# Mutations in a nanobody modelled against a helix-turn-helix protein

The target was a DNA-binding helix-turn-helix protein from Lentilactobacillus, possibly one domain of a longer chain. The site considered comprised helical surface and neighbouring loops.

Target sequence: MEKISLNEVLAENILIRSQRLGLNLTGLIKKSGLSRNSLSYIRNGHARKIAFLTLEKIAQALECEPYELLKPVDF

Starting nanobody: QVQLQESGGGLVQAGGSLRLSCAASGSISSIYALGWYRQAPGKEREFVAAIYILSLRKYADSVKGRFTISRDNAKNTVYLQMNSLKPEDTAVYYCAVRLPDTPKRAYWGQGTQVTVSS

Structure prediction before any mutation:
Amino acid sequence: MEKISLNEVLAENILIRSQRLGLNLTGLIKKSGLSRNSLSYIRNGHARKIAFLTLEKIAQALECEPYELLKPVDF
Amino acid sequence: QVQLQESGGGLVQAGGSLRLSCAASGSISSIYALGWYRQAPGKEREFVAAIYILSLRKYADSVKGRFTISRDNAKNTVYLQMNSLKPEDTAVYYCAVRLPDTPKRAYWGQGTQVTVSS
């Protein structure tokens, strides 16, 4: 089975779903309530762990369920 | 407008290799994924492989370990390296791209025929 990196899957979801909503980083910061540094680190695929609350805030801002951020966007 | 041009198909013996190319042009600044579908006669079009903007790769189970997807950002081109080809891989292969503004629909190429003989 091909190995899937969850930090990359999460980063891809954030990028794609932000683009769909017309949200830039500033907008995503405002909507999620997360710090710029935290969100940038997660968005660039560098995060190696994430708090459940942080994932929930991102999902709320991106108007999806938290679990959807942990699987690849459909092709 | 997005235009896709596939190339690299042909006739090959089982166990052989082919490399498909798909060049994208037009309004491509926001493509989030590129990939390949295939359609054999009398069957529905099926997913083969995709590569996402941060280089996450996804493969159909039937091609894992044999096919490799890659891209060249300078040429806006996606490649499908197909090794250990089987007669069951015979199909028209279609390049597809996804943009955020049309999440349910893809832009499609014209298709390139791959025929694998015994």

All structures and binding effects were computed, not measured. Numbering runs sequentially along each chain. Each variant was compared with the parent sequence, the best design up to that point. Mutations were always in the nanobody, whose starting sequence had no reliable modelled pose.

## 1. CDR2 positions 54 and 57

Histidine in place of both Leu54 and Arg57 was predicted to impair binding. Neither this variant nor its parent settled into a dependable pose, so no contacts could explain the difference.

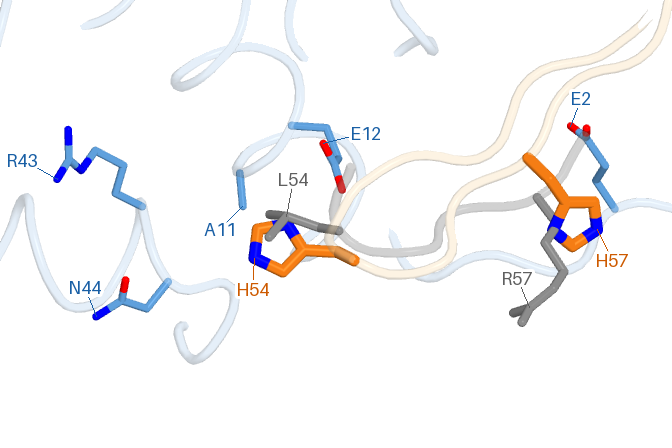
Histidines in place of Leu54 and Arg57 near target Ala11, Glu12 and Arg43, with old side chains gray, new ones orange and target residues blue. The close-ups each come from a single predicted structure, whose polar contacts are dashed; the discussion ignores those that don't recur across predictions.

## 2. Positions 33 and 53

With isoleucine in place of Ala33 (CDR1) and alanine in place of Ile53 (CDR2), predicted affinity increased. A defined pose emerged, with Ile33 against target Ile16 and Phe75 and the Ala53 backbone hydrogen-bonded to target Glu12. The larger side chain may have filled a hydrophobic gap while the smaller let CDR2 approach the helix. Both mutations entered the parent sequence.

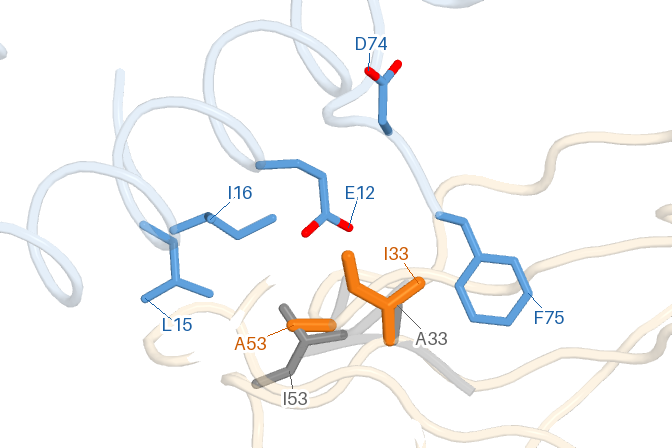
Isoleucine in place of Ala33 and alanine in place of Ile53, with target Glu12, Ile16 and Phe75.

## 3. Positions 56 and 96

Lysine in place of Leu56 (CDR2) and phenylalanine in place of Ala96 (CDR3) gave a large predicted loss. No reliable pose remained. Leu56 had rested on target Val9, Glu12 and Pro72 and made a backbone hydrogen bond to Glu12, while Ala96 had grazed target Phe75. A charge on a partly hydrophobic patch, or crowding near Phe75, could have been responsible.

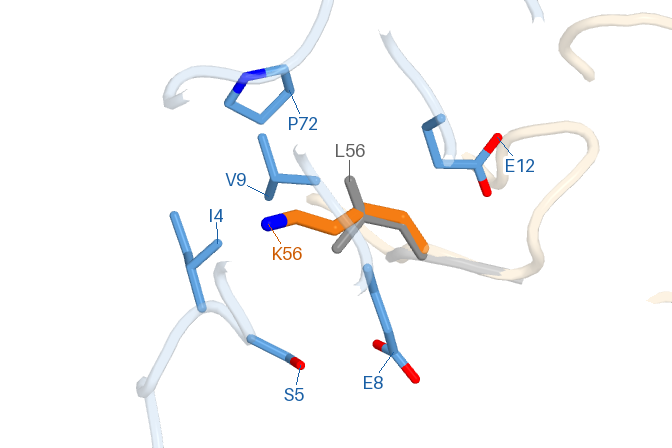
Lysine in place of Leu56, overlaid on the parent's pose beside target Val9, Glu12 and Pro72.

## 4. Positions 33, 56 and 103

The variant with valine in place of Ile33, asparagine in place of Leu56 and glutamate in place of Pro103 (CDR3) was expected to be a much weaker binder. It could not be placed with confidence. Shortening Ile33 and making position 56 polar plausibly eroded hydrophobic packing. Pro103 had only brushed target Arg20, and offering an opposite charge there did not rescue the variant.

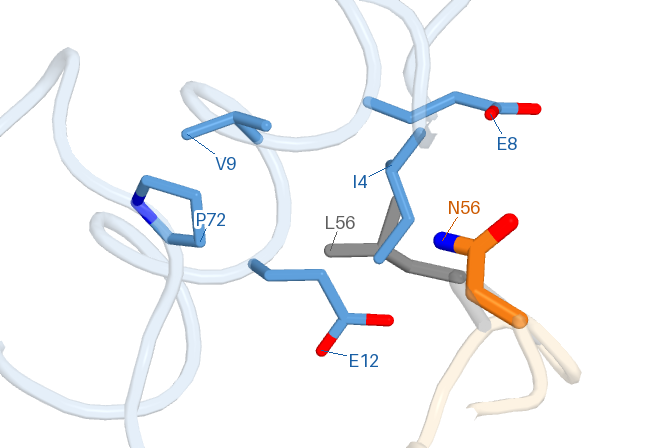
Asparagine in place of Leu56, with target Val9, Glu12 and Pro72.

## 5. Positions 55 and 96

Tyrosine in place of Ser55 (CDR2) and valine in place of Ala96 left predicted affinity essentially unchanged. Position 55 kept its hydrogen bond to target Glu12, which used the backbone and so needed no particular side chain. Val96 made fuller contact with target Phe75, without net benefit. The parent was retained.

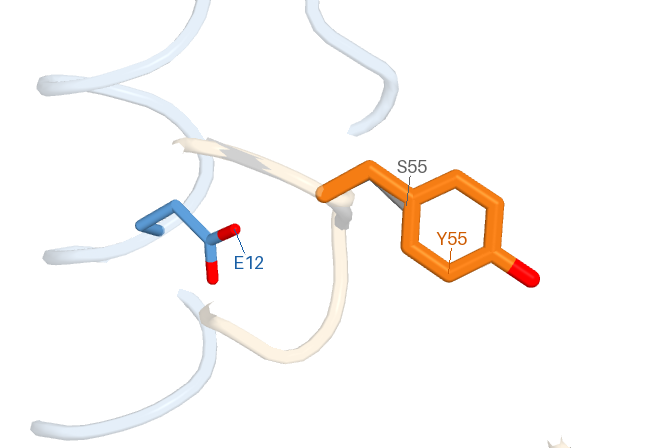
Tyrosine in place of Ser55, beside target Glu12.

## 6. Positions 30 and 56

For arginine in place of Ser30 (CDR1) with valine in place of Leu56, the predicted effect was strongly negative. The pose became uncertain. Ser30 had made no consistent contact, so suspicion fell on position 56, where valine is hydrophobic but may be too short to span target Val9 and Pro72. An effect of the arginine could not be excluded.

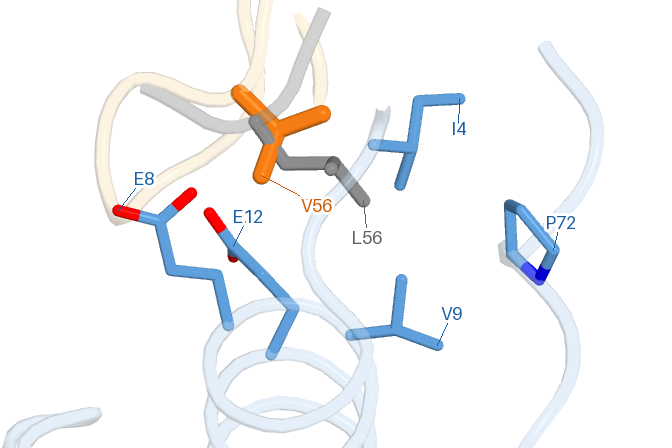
Valine in place of Leu56, with target Val9, Glu12 and Pro72.

## 7. CDR2 positions 52 and 54

Asparagine in place of Tyr52 and methionine in place of Leu54 were predicted to impair binding severely. No dependable pose was found. Tyr52 had lain against target Glu12, Pro72 and Val73 and hydrogen-bonded to the Val73 backbone, a reach that asparagine probably could not match. Leu54 had covered target Ala11, Glu12 and Leu15, where flexible methionine may have fitted less snugly.

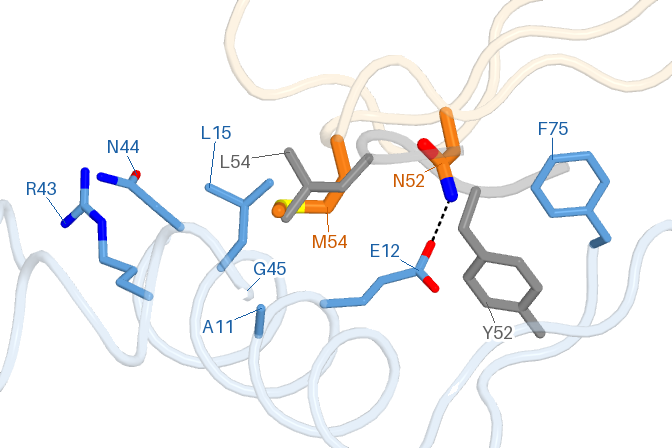
Asparagine in place of Tyr52 and methionine in place of Leu54, with target Ala11, Glu12 and Leu15.

## 8. Positions 33, 52 and 54

Predicted affinity decreased sharply with valine in place of both Ile33 and Tyr52 and methionine in place of Leu54. The pose was again unresolved. Valine offers neither the ring nor the hydroxyl of tyrosine, but all the mutations altered packing residues, so their effects could not be separated.

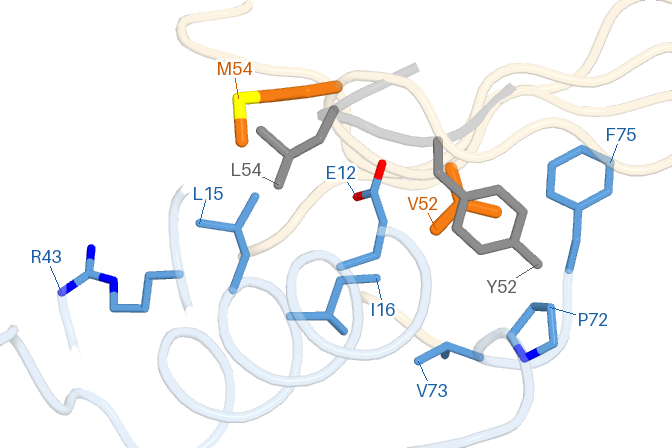
Valine in place of Tyr52 and methionine in place of Leu54, overlaid on the parent's pose near target Glu12, Leu15, Pro72 and Val73.

## 9. Positions 30, 98 and 103

Glycine in place of Ser30, isoleucine in place of Arg98 (CDR3) and leucine in place of Pro103 gave a large predicted gain. Arg98 had packed on target Phe75, and Ile98 reached Val73 as well. Where proline had grazed target Arg20, Leu103 lay against Ile16, Arg17 and Arg20. Gly30 lightly touched target Gln19.

Elsewhere, the backbone of binder Ile31 gained a hydrogen bond to target Gln19, as did binder Ser55 to Glu8. Binder Pro100 traded a backbone hydrogen bond to Arg20 for packing, and Leu56 left target Val9. Broader nonpolar coverage was a plausible explanation, although no mutation was tested alone. This variant became the parent sequence.

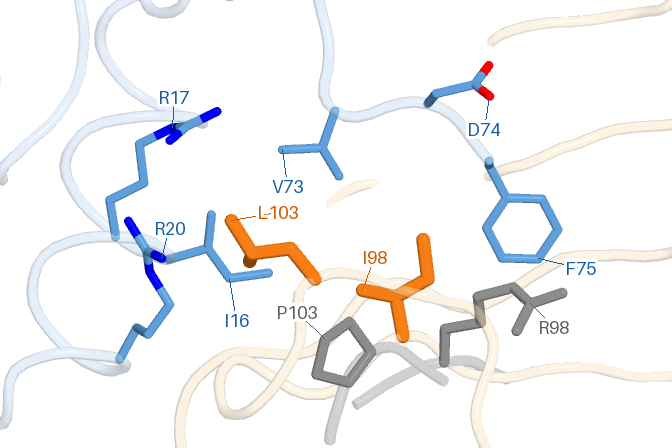
Isoleucine in place of Arg98 and leucine in place of Pro103, with target Ile16, Arg17, Arg20, Val73 and Phe75.

## 10. Positions 55, 58 and 100

With glycine in place of Ser55, isoleucine in place of Lys58 (CDR2) and alanine in place of Pro100 (CDR3), the predicted effect was neutral. Gly55 kept the backbone bond to target Glu12 but lost the bond to Glu8, and Ala100 no longer reached target Arg20. Ile58 added target Ile4 to the existing Pro72 contact. Target Gln19 exchanged its hydrogen bond with binder Ile31 for one with Asp101. Gains and losses apparently balanced, and the parent was kept.

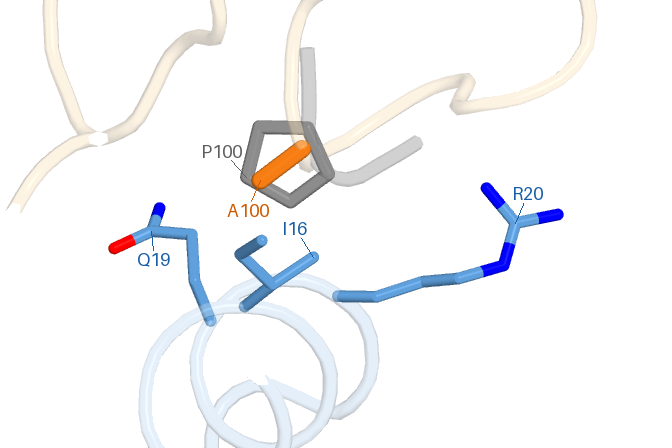
Alanine in place of Pro100, with target Ile16, Gln19 and Arg20.

## 11. Positions 53 and 105

Arginine in place of Ala53 and tyrosine in place of Arg105 (CDR3) yielded what was expected to be a far weaker binder. Arg53 preserved the backbone bond to target Glu12 but formed no salt bridge. Arg105 had packed on target Phe75 and hydrogen-bonded to its backbone, whereas Tyr105 made no lasting contact. Binder Ile31 also lost target Leu15, Ile16 and Gln19, perhaps because bulk at position 53 displaced CDR1.

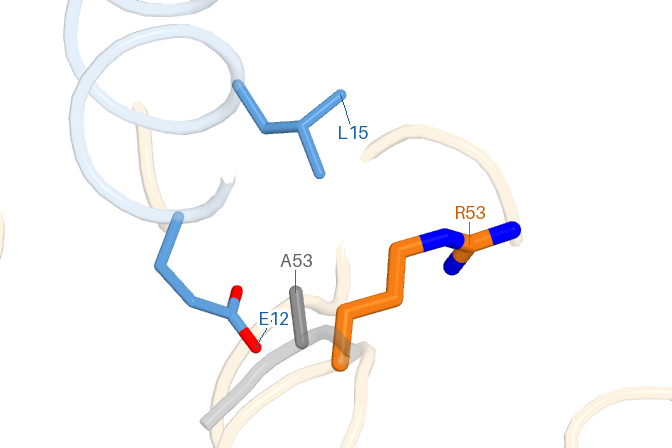
Arginine in place of Ala53, with target Glu12 and Leu15.

## 12. Positions 32, 100 and 101

Valine in place of Tyr32 (CDR1), alanine in place of Pro100 and proline in place of Asp101 (CDR3) produced a predicted loss. Unlike the tyrosine, Val32 packed on target Ile16, but binder Ile31 lost Leu15, Ile16 and its bond to Gln19. Ala100 retained only target Gln19, and Pro101, like the aspartate, merely skimmed Arg20. The new packing seemingly did not compensate.

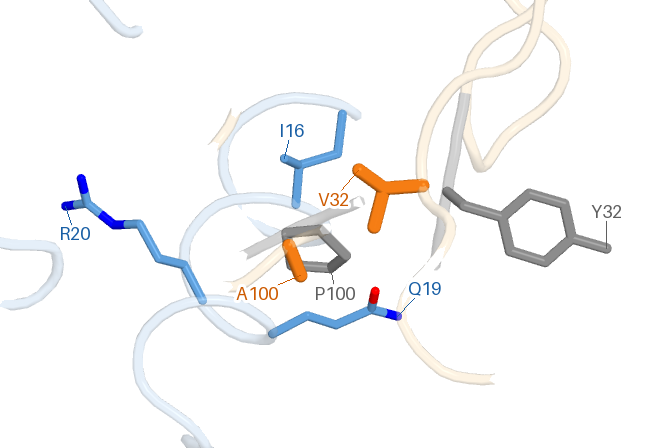
Valine in place of Tyr32 and alanine in place of Pro100, with target Ile16, Gln19 and Arg20.

## 13. CDR3 positions 100 and 106

Predicted affinity decreased greatly with alanine in place of Pro100 and histidine in place of Ala106. His106 made a new contact with target Phe75, but Ala100 lost Arg20, and binder Ile31 again withdrew from the helix. Since Ala100 had been tolerated in variant 10, the histidine or the combination may have shifted the loops.

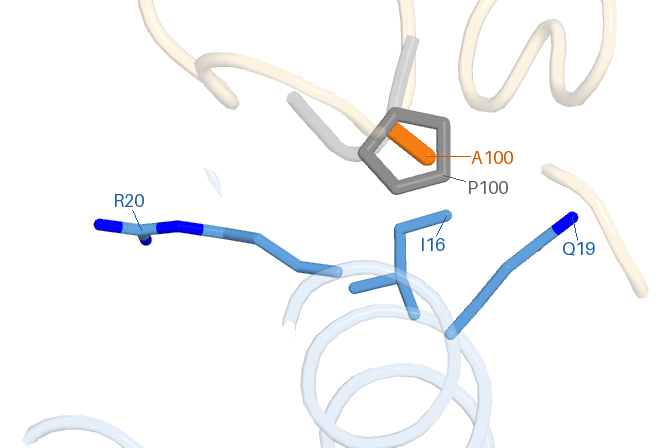
Alanine in place of Pro100, beside target Ile16, Gln19 and Arg20.

## 14. Positions 33, 52 and 105

Leucine in place of Ile33, glutamine in place of Tyr52 and asparagine in place of Arg105 had a strongly negative predicted effect. No credible pose survived. All these parent residues had engaged the end of the target chain, Ile33 at Val73 and Phe75, Tyr52 at Pro72 and Val73, and Arg105 at Phe75. Altered branching and shorter reach probably loosened that grip.

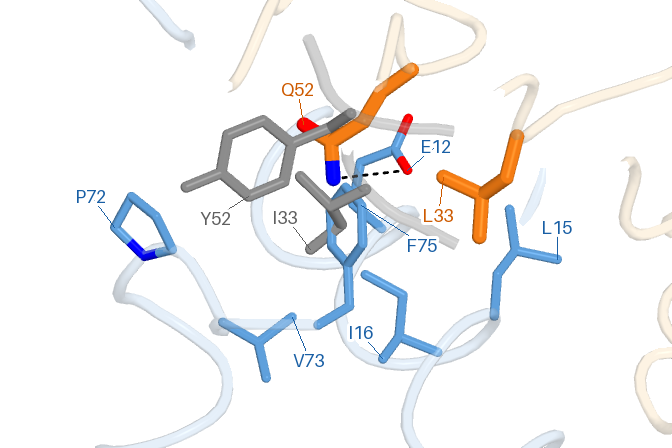
Leucine in place of Ile33 and glutamine in place of Tyr52, with target Ile16, Pro72, Val73 and Phe75.

## 15. Positions 35 and 103

Alanine in place of Gly35 (CDR1) and tryptophan in place of Leu103 were predicted to impair binding markedly. Position 35 lost its faint contact with target Phe75, and Trp103 kept none of leucine's packing on Ile16, Arg17 and Arg20. Binder Ile31 and Ile33 also left Ile16. The indole may have been too bulky, or the added methyl may have crowded Phe75.

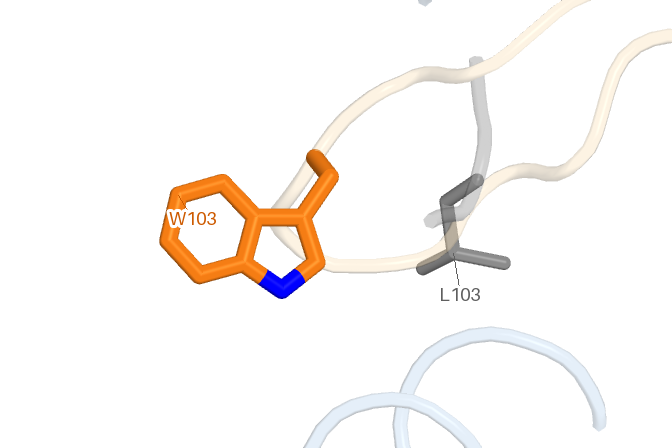
Tryptophan in place of Leu103, with the parent overlaid on the new pose and no target residue near enough to draw.

## 16. Positions 32 and 58

The variant with valine in place of Tyr32 and isoleucine in place of Lys58 was expected to be a weaker binder. Val32 gained target Ile16 and Ile58 gained Ile4, yet binder Ile31 lost Leu15, Ile16 and Gln19. The resemblance to variant 12 suggested that Val32 engaged the helix at its neighbour's expense.

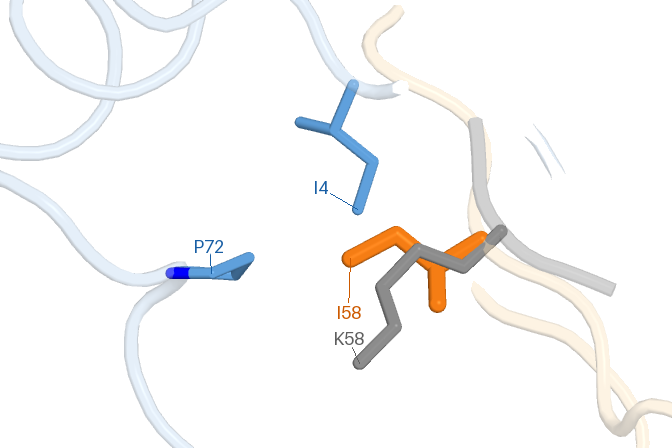
Isoleucine in place of Lys58, with target Ile4 and Pro72.

## The best design and the target's preferences

Variant 9 was the best overall, carrying Gly30, Ile33, Ala53, Ile98 and Leu103. It was expected to be a much stronger binder than the starting nanobody, although its modelled interface was only moderately confident.

Final sequence: QVQLQESGGGLVQAGGSLRLSCAASGSISGIYILGWYRQAPGKEREFVAAIYALSLRKYADSVKGRFTISRDNAKNTVYLQMNSLKPEDTAVYYCAVILPDTLKRAYWGQGTQVTVSS

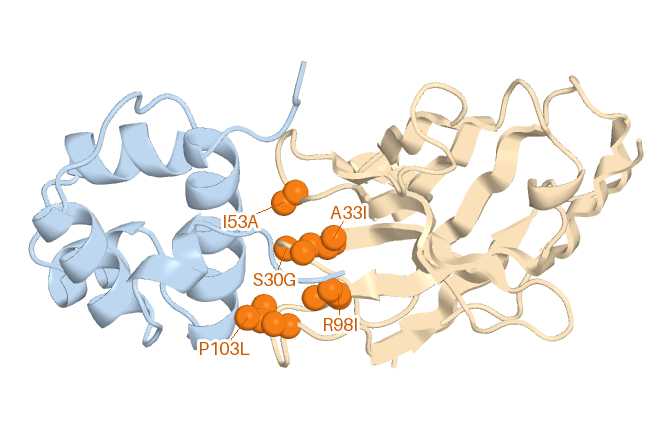
The final complex, with the target pale blue, the binder pale orange and side chains that differ from the start as orange spheres.

Because mutations came in groups, preferences at single positions remained inferences. The predictions favored nonpolar side chains of moderate size along the target helix from Leu15 to Arg20, supplied by binder Ile31, Ile33, Pro100 and Leu103. Target Val73 and Phe75 suited binder Ile33 and Ile98, with framework Tyr37 and Phe47 and CDR2 Ala50 also surrounding Phe75. Binder Tyr37 and Arg105 hydrogen-bonded to the Phe75 backbone, and Tyr52 to that of Val73.

Around target Glu12, the predictions favored backbone hydrogen bonds from binder positions 53 to 56, with a small residue at 53 and leucines at 54 and 56. Positions 55 and 58 appeared more permissive. They disfavored variants that replaced Tyr52, Leu56 or Arg105, changed Ile33 to valine or leucine, put tryptophan at 103, or gained peripheral contacts while pulling Ile31 off the helix.